Designing a minibinder for a bacterial HEPN domain-containing protein

The target is a bacterial HEPN domain-containing protein, with this sequence: MKLSKEYKIKIEQEFDFVIKKMLESENPDQMMYYFSGIYGLLQRILNFEYSDELLFTYFIIERSCKDIANQLSALRQGSPVPTFHKNFGSKLIEVTKELRDSFFNSKHRVESLKKLIVLAYTCTGNGFYLTEKNTIEIFAVTKKLEGKD

The starting minibinder is: DEERKREFQRILKEAKELIDSAGDKPTREELLRVFAKLSRLEDIAGMVRDPELKRELAIQALDVILKFAKVIFGN

Co-folded model of the target and the binder:
Amino acid sequence: MKLSKEYKIKIEQEFDFVIKKMLESENPDQMMYYFSGIYGLLQRILNFEYSDELLFTYFIIERSCKDIANQLSALRQGSPVPTFHKNFGSKLIEVTKELRDSFFNSKHRVESLKKLIVLAYTCTGNGFYLTEKNTIEIFAVTKKLEGKD
Amino acid sequence: DEERKREFQRILKEAKELIDSAGDKPTREELLRVFAKLSRLEDIAGMVRDPELKRELAIQALDVILKFAKVIFGN
């Protein structure tokens, strides 16, 4: 990824801030509010240092965040909605830490983004629980698709 | 849900065609067109009420996203 050292440091600092705030958060809405700061920073950086890799990374992070927020909004409105699994918060923090550690390595970044996508698609309560078993099954499907190159 | 499944499959086909036609170095415009299709797929899957169908559609969208990531990241 083509980025100046200054912007690389800003991205790392934003991740560290966001992870700290997510760990302090009392509910998923607070966590998602802080998580959104990551794609907000990437969007601003794209105005100065554009690259296809940064644009794609921004899109995946932004879309995943919005998908989760939409599910949270449906839950608050009393719609027949999926129930978030009790481990959702810890899984989101785990994926965020992995994305932070891999952000500047193109291969490992892709793996971390895949985990974020899977988390965004599986955070429903309508028969898809983030239990250890269901998490293993979902990530196994992701690995199978990846391995069938 | 049947209408949602049909719409999903149509857009999925369009996304795959855009990714294939873009080749190994998509232009910025091609990237944005694919992103628009992926956004629509995620929106439709989010509206599906049958949990098994929702899971099936999510896996199909994930497959397309992973294929596109290989193009963008060179892996």
């Amino acid at each position: 990824m083509k980025l100046s050292k200054e912007y690389k440091i800003k991205i790392e600092q934003e991740f560290d801030f966001v992870i700290k705030k997510m760990l302090e958060s009392e509910n998923p809405d607070q966590m998602m509010y802080y998580f959104s700061g990551i794609y907000g920073l990437l969007q601003r950086i794209l105005n100065f240092e554009y690259s296809d890799e940064l644009l794609f990374t921004y899109f995946i992070i932004e879309r995943s965040c919005k998908d989760i927020a939409n599910q949270l909004s449906a839950l608050r409105q009393g719609s027949p909605v999926p129930t978030f699994h009790k481990n959702f918060g810890s899984k989101l923090i785990e994926v965020t830490k992995e994305l932070r550690d891999s952000f500047f390595n193109s291969k490992h970044r892709v793996e971390s983004l895949k985990k974020l996508i899977v988390l965004a698609y599986t955070c429903t309560g309508n028969g898809f629980y983030l239990t250890e078993k269901n998490t293993i099954e979902i990530f196994a499907v992701t690995k199978k698709l990846e391995g069938k190159d | 849900d049947e209408e949602r499944k049909r719409e999903f499959q149509r857009i999925l086909k369009e996304a795959k065609e855009l990714i294939d036609s873009a080749g190994d170095k998509p232009t910025r415009e091609e990237l944005l067109r694919v992103f628009a299709k992926l956004s629509r797929l995620e929106d439709i899957a989010g509206m599906v009420r049958d949990p098994e169908l929702k899971r099936e559609l999510a896996i199909q969208a994930l497959d397309v996203i992973l294929k596109f990531a290989k193009v963008i990241f060179g892996n």

All structures and all gains or losses in binding described here are computer predictions, unconfirmed by measurement.

Round 1. What does E42A+E52Q do to the starting design, our first baseline? It makes a poorer predicted binder. Binder E42, in helix 2, lies against target R63 and Y121 and forms a salt bridge with R63, which alanine cannot do. Binder E52 has no lasting contact. The lost bridge is a plausible cause, but the variant cannot be placed reliably on the target.

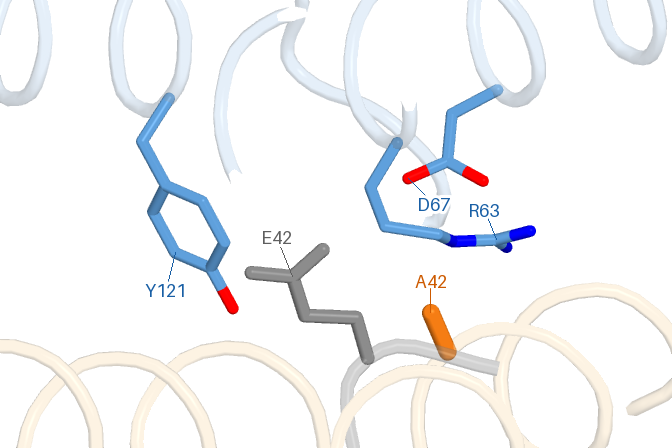
E42A beside target R63, D67 and Y121, with the old side chain gray, the new one orange and the target's residues blue. Only one of the repeated predictions is pictured each time, with dashes for its possible hydrogen bonds; the text counts only contacts that most of the models share.

Round 2. How does F35Y+R55E+A58I fare? This too is a poorer predicted binder, with an uncertain placement. Binder F35 rests on target L55, F56 and F59, a hydrophobic patch that may not welcome tyrosine's hydroxyl. The simultaneous charge reversal at binder 55 and added bulk at 58, beside target Y121, could also be responsible.

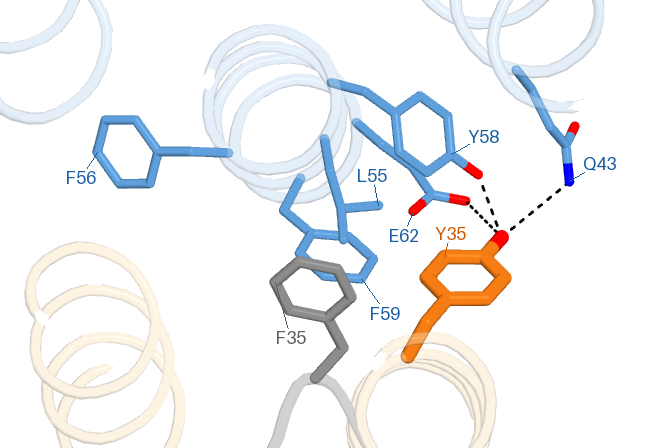
F35Y with target L55, F56 and F59.

Round 3. What follows from R28K+L31M+S39D, all in helix 2? The result is a far better predicted binder, and all three changes enter the baseline. K28 keeps arginine's contact with target Y50. Where L31 met only target D52, the longer, flexible M31 also reaches L55 and F56. D39 settles against target F59, which serine only grazed. Fuller coverage of this patch may outweigh the loss of binder D43's salt bridge to target R63, though no change is tested alone.

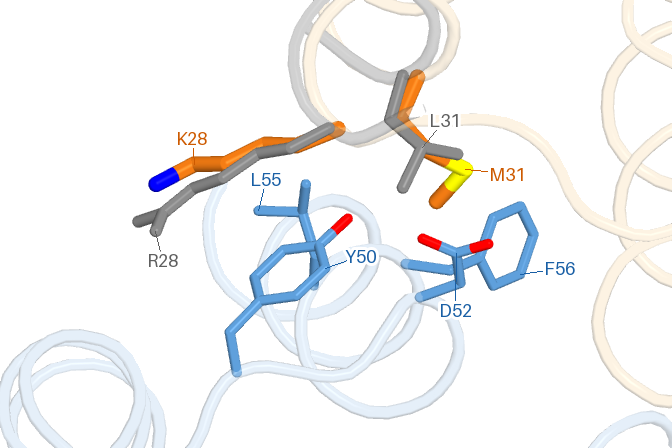
L31M and R28K with target Y50, D52, L55 and F56.

Round 4. Does M31H+D39Y+F68V help? No, it gives a much poorer predicted binder, with no dependable pose. Polar histidine replaces the methionine on target L55 and F56, a large ring replaces the aspartate by F59, and valine shortens another partner of F56. Any of these could spoil the fit.

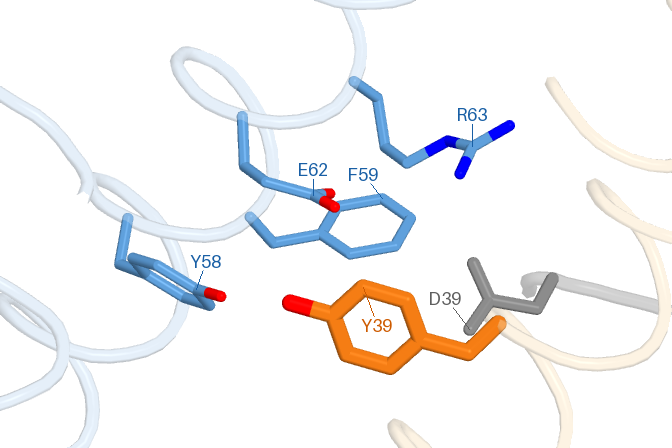
D39Y near target Y58, F59, E62 and R63.

Round 5. What about K28I+E42Y+I65D? The design becomes a far poorer predicted binder, and its position is unresolved. It gives up the lysine on target Y50 and the salt bridge to R63. It also puts a charge at binder 65, which skims target F56, I60, I117 and Y121, surroundings likely to suit aspartate badly.

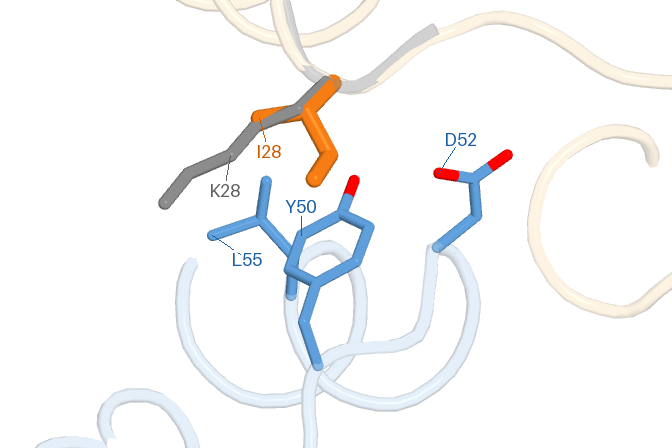
K28I near target Y50, D52 and L55, with the variant overlaid on the earlier design's pose.

Round 6. How does helix 3 take L66Q+K70E? A poorer predicted binder results. Binder L66 lies against target K114, T142 and L145, whereas glutamine holds no stable contact. Position 70 engages the target neither before nor after, and binder F73 loses target R109. Losing leucine's nonpolar packing seems the likeliest cause.

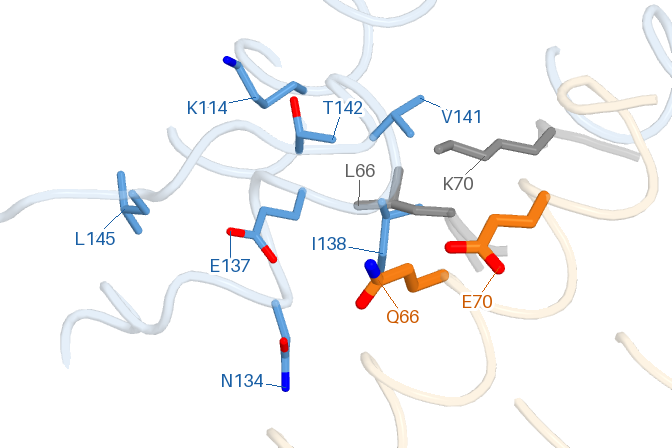
L66Q and K70E, with target residues including K114, T142 and L145.

Round 7. Is L38I+L66K+K70I an improvement? It is a poorer predicted binder than the baseline. I38 still meets target F59, and position 70 stays free. K66 gains a salt bridge to target E146 and a hydrogen bond to the T142 backbone, but brings its positive charge near K114. These polar contacts apparently do not make up for leucine's packing.

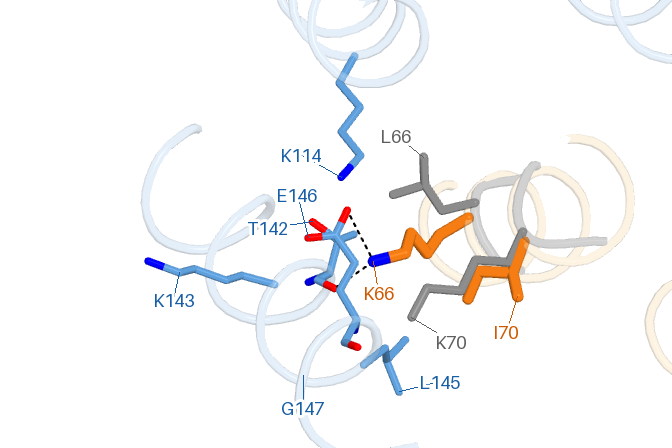
L66K and K70I, with target K114, T142, L145 and E146.

Round 8. Where does A58F+N75Q lead? It leads to a much poorer predicted binder. A58 touches target Y121, but the larger F58 meets Y129 instead, and the binder shifts. Binder L66 leaves target K114, while F73 trades R109 for K114 and I117. Neither residue at binder 75 makes a lasting contact, so the ring may be what moves the binder in this setting.

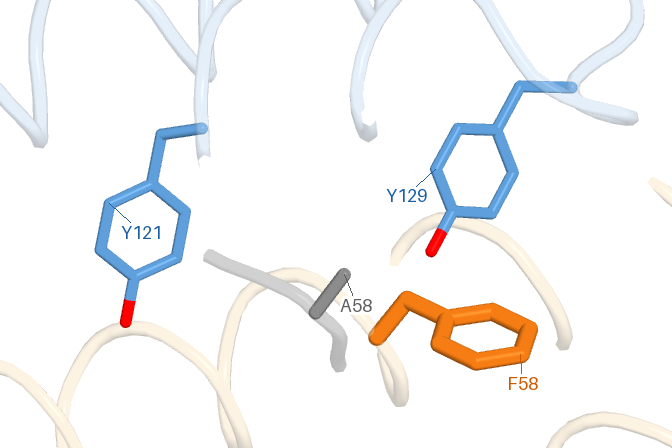
A58F with target Y121 and Y129.

Round 9. What happens with D39A+E42R+A69V? This variant is a far poorer predicted binder and finds no convincing pose. It trims the side chain on target F59, reverses the charge beside R63, and adds bulk where binder A69 fits against F56 and V110. The cost cannot be assigned to one change.

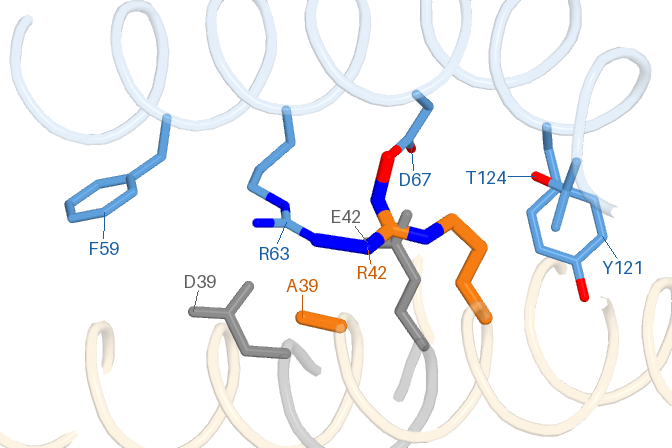
E42R and D39A with target F59, R63, D67, Y121 and T124.

Round 10. Can K28Q+F35M+A69K beat the baseline? No, it is a much poorer predicted binder, with no trustworthy placement. Besides altering the partner of target Y50, it removes the ring on L55, F56 and F59 and brings a long, charged lysine to F56 and V110. Both nonpolar contacts probably suffer.

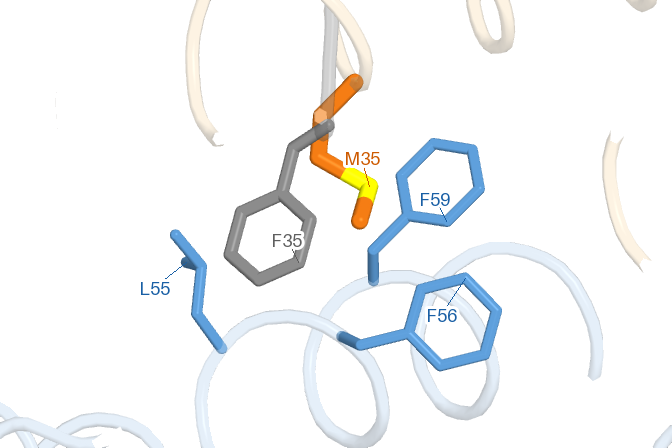
F35M with target L55, F56 and F59.

Round 11. And Q9K+K28R+M31A? These changes yield a far poorer predicted binder whose pose is unclear. Q9, in helix 1, has no regular target contact, and arginine at 28 met target Y50 in the starting design. Suspicion therefore falls on A31, which is probably too short to cover target L55 and F56.

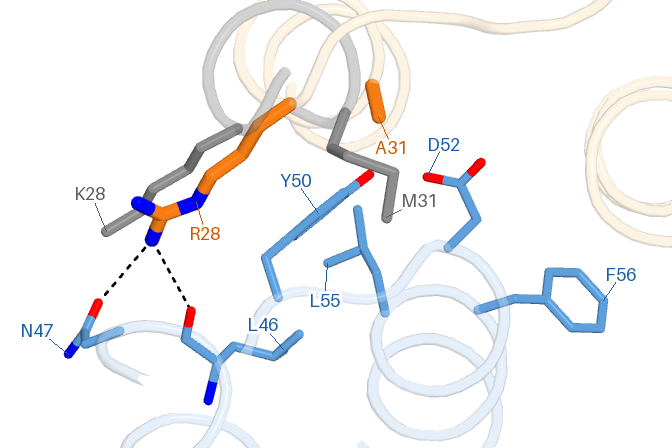
M31A and K28R with target Y50, D52, L55 and F56.

Round 12. What comes of L62F+D63G+F73W? The outcome is a much poorer predicted binder. F62 keeps target I117 and adds I138, G63 brushes L145, and W73 retains all of phenylalanine's partners: target E53, F56, R109, V110 and L113. The contacts do not explain the decline. Glycine might destabilize helix 3, or the larger rings might fit less comfortably.

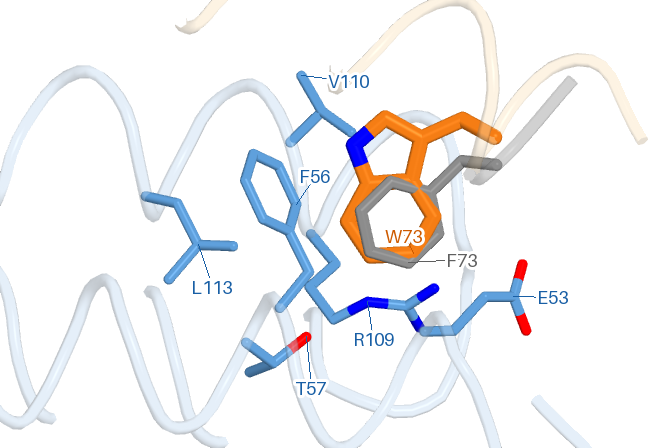
F73W with target E53, F56, R109, V110 and L113.

Round 13. How does F35V+E42R compare? It is a far poorer predicted binder. V35 keeps target F56 and F59 but loses L55. R42 exchanges the bridge to target R63 for hydrogen bonds to S64 and T124 and packing on Y121 and T124. The binder shifts, pulling its L38, L66 and A69 off target F59, K114 and F56, respectively. Valine may be too small to hold the original pose.

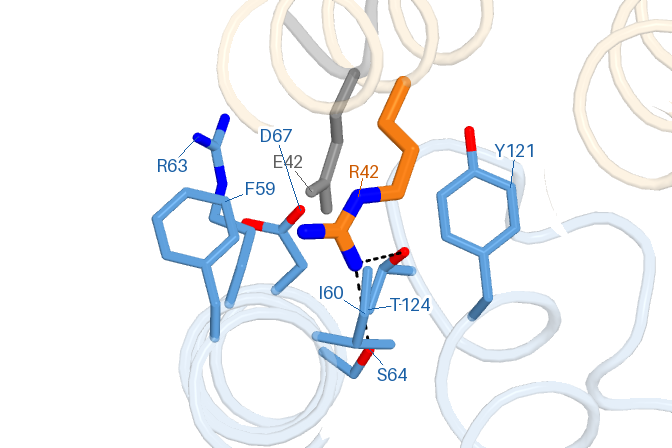
E42R with target R63, S64, D67, Y121 and T124.

Round 14. What is the effect of F35T+A61M? It produces a poorer predicted binder. Small, polar T35 keeps only target F59, and M61 loses alanine's faint touch on Y121. The pose moves, bringing binder L32 onto target L55. As with valine, the shift suggests that the ring at 35 helps seat helix 2.

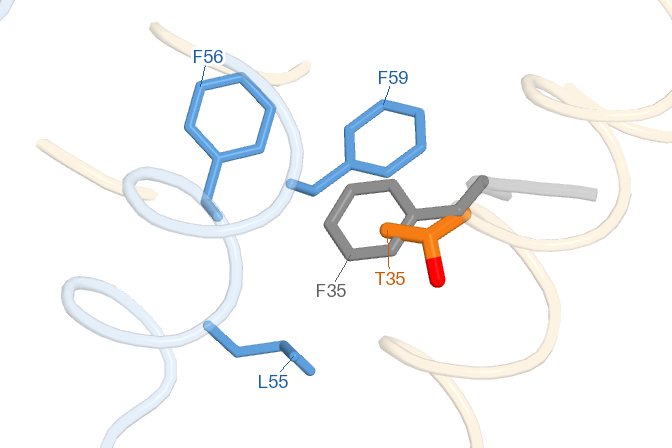
F35T with target L55, F56 and F59.

Round 15. What does P26E+E42M+F73Q bring? A much poorer predicted binder emerges, without a reliable pose. Binder loop residue 26, which grazes target D52, becomes a like charge, and methionine at 42 cannot form a salt bridge. Glutamine also replaces the ring nestled among target F56, V110 and L113, plausibly a costly loss.

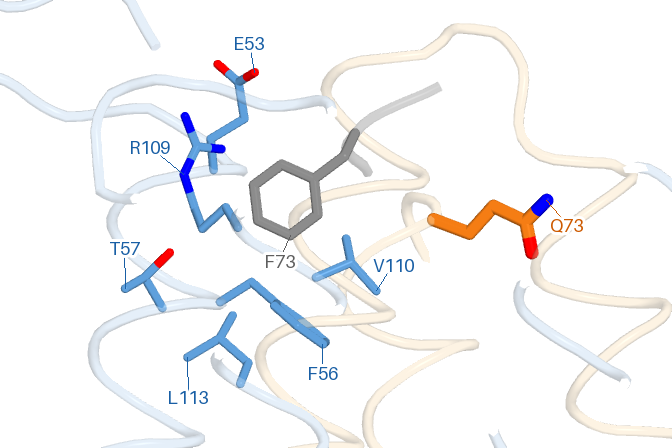
F73Q near target F56, V110 and L113, with the variant overlaid on the earlier design's pose.

Round 16. How do the two changes in E42R+A58F behave together? They make a better predicted binder, which becomes the baseline. E42 bridged to target R63 but sat near negative D67, and R42 now forms a salt bridge with D67 itself. F58 keeps target Y121 and adds I117, while binder K70 gains a bridge to target D149. Each change appeared in poorer variants with other partners, so its value seems to depend on context.

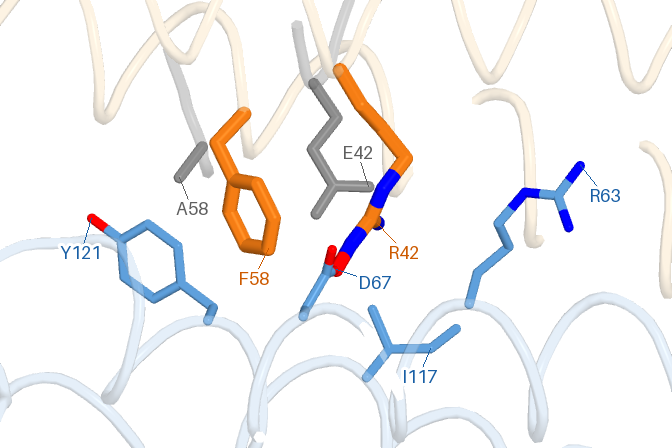
E42R and A58F with target R63, D67, I117 and Y121.

Round 17. Does L38H+L66A+I72Y add anything? No, the variant is a far poorer predicted binder. H38 leaves target F59 to hydrogen-bond with Y121, A66 only skims K114 and L145, and Y72 keeps D52 but loses E53 and F56. The binder shifts, and its F35, D39 and K70 lose target L55, F59 and D149, respectively. Replacing three aliphatic contacts at once probably unseats it.

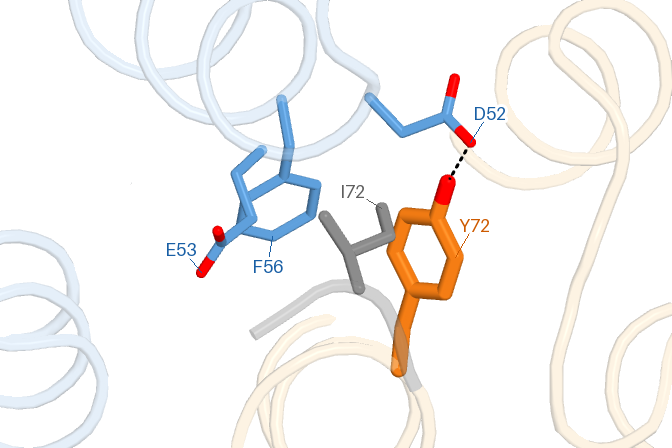
I72Y with target D52, E53 and F56.

The best design overall comes from round 16 and carries R28K+L31M+S39D+E42R+A58F. It is a far better predicted binder than the start, with a confidently modelled interface. Its sequence is: DEERKREFQRILKEAKELIDSAGDKPTKEEMLRVFAKLDRLRDIAGMVRDPELKRELFIQALDVILKFAKVIFGN

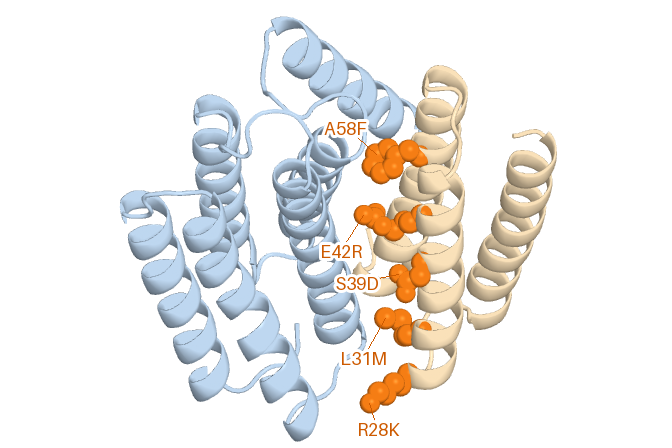
The final complex, with the target pale blue, the binder pale orange and side chains that differ from the start as orange spheres.

What does this target want? The predictions favor nonpolar coverage of its L55, F56 and F59 by the binder's M31, F35, L38, F68, A69 and I72. They also favor keeping binder F73 among target F56, V110 and L113, L62 on I117, and L66 against K114, with K28 on Y50 at the edge.

Charged residues are favored where they find partners. In the final model, binder D39 pairs with target R63, R42 with D67, R55 with E137 and K70 with D149. R42 is favored only alongside F58, whose ring lies on target I117 and Y121.

The predictions argue against replacing binder F35, shrinking M31 or making it polar, enlarging A69, and putting alanine or a polar residue at 66. These lessons come from combined changes, so each remains an inference.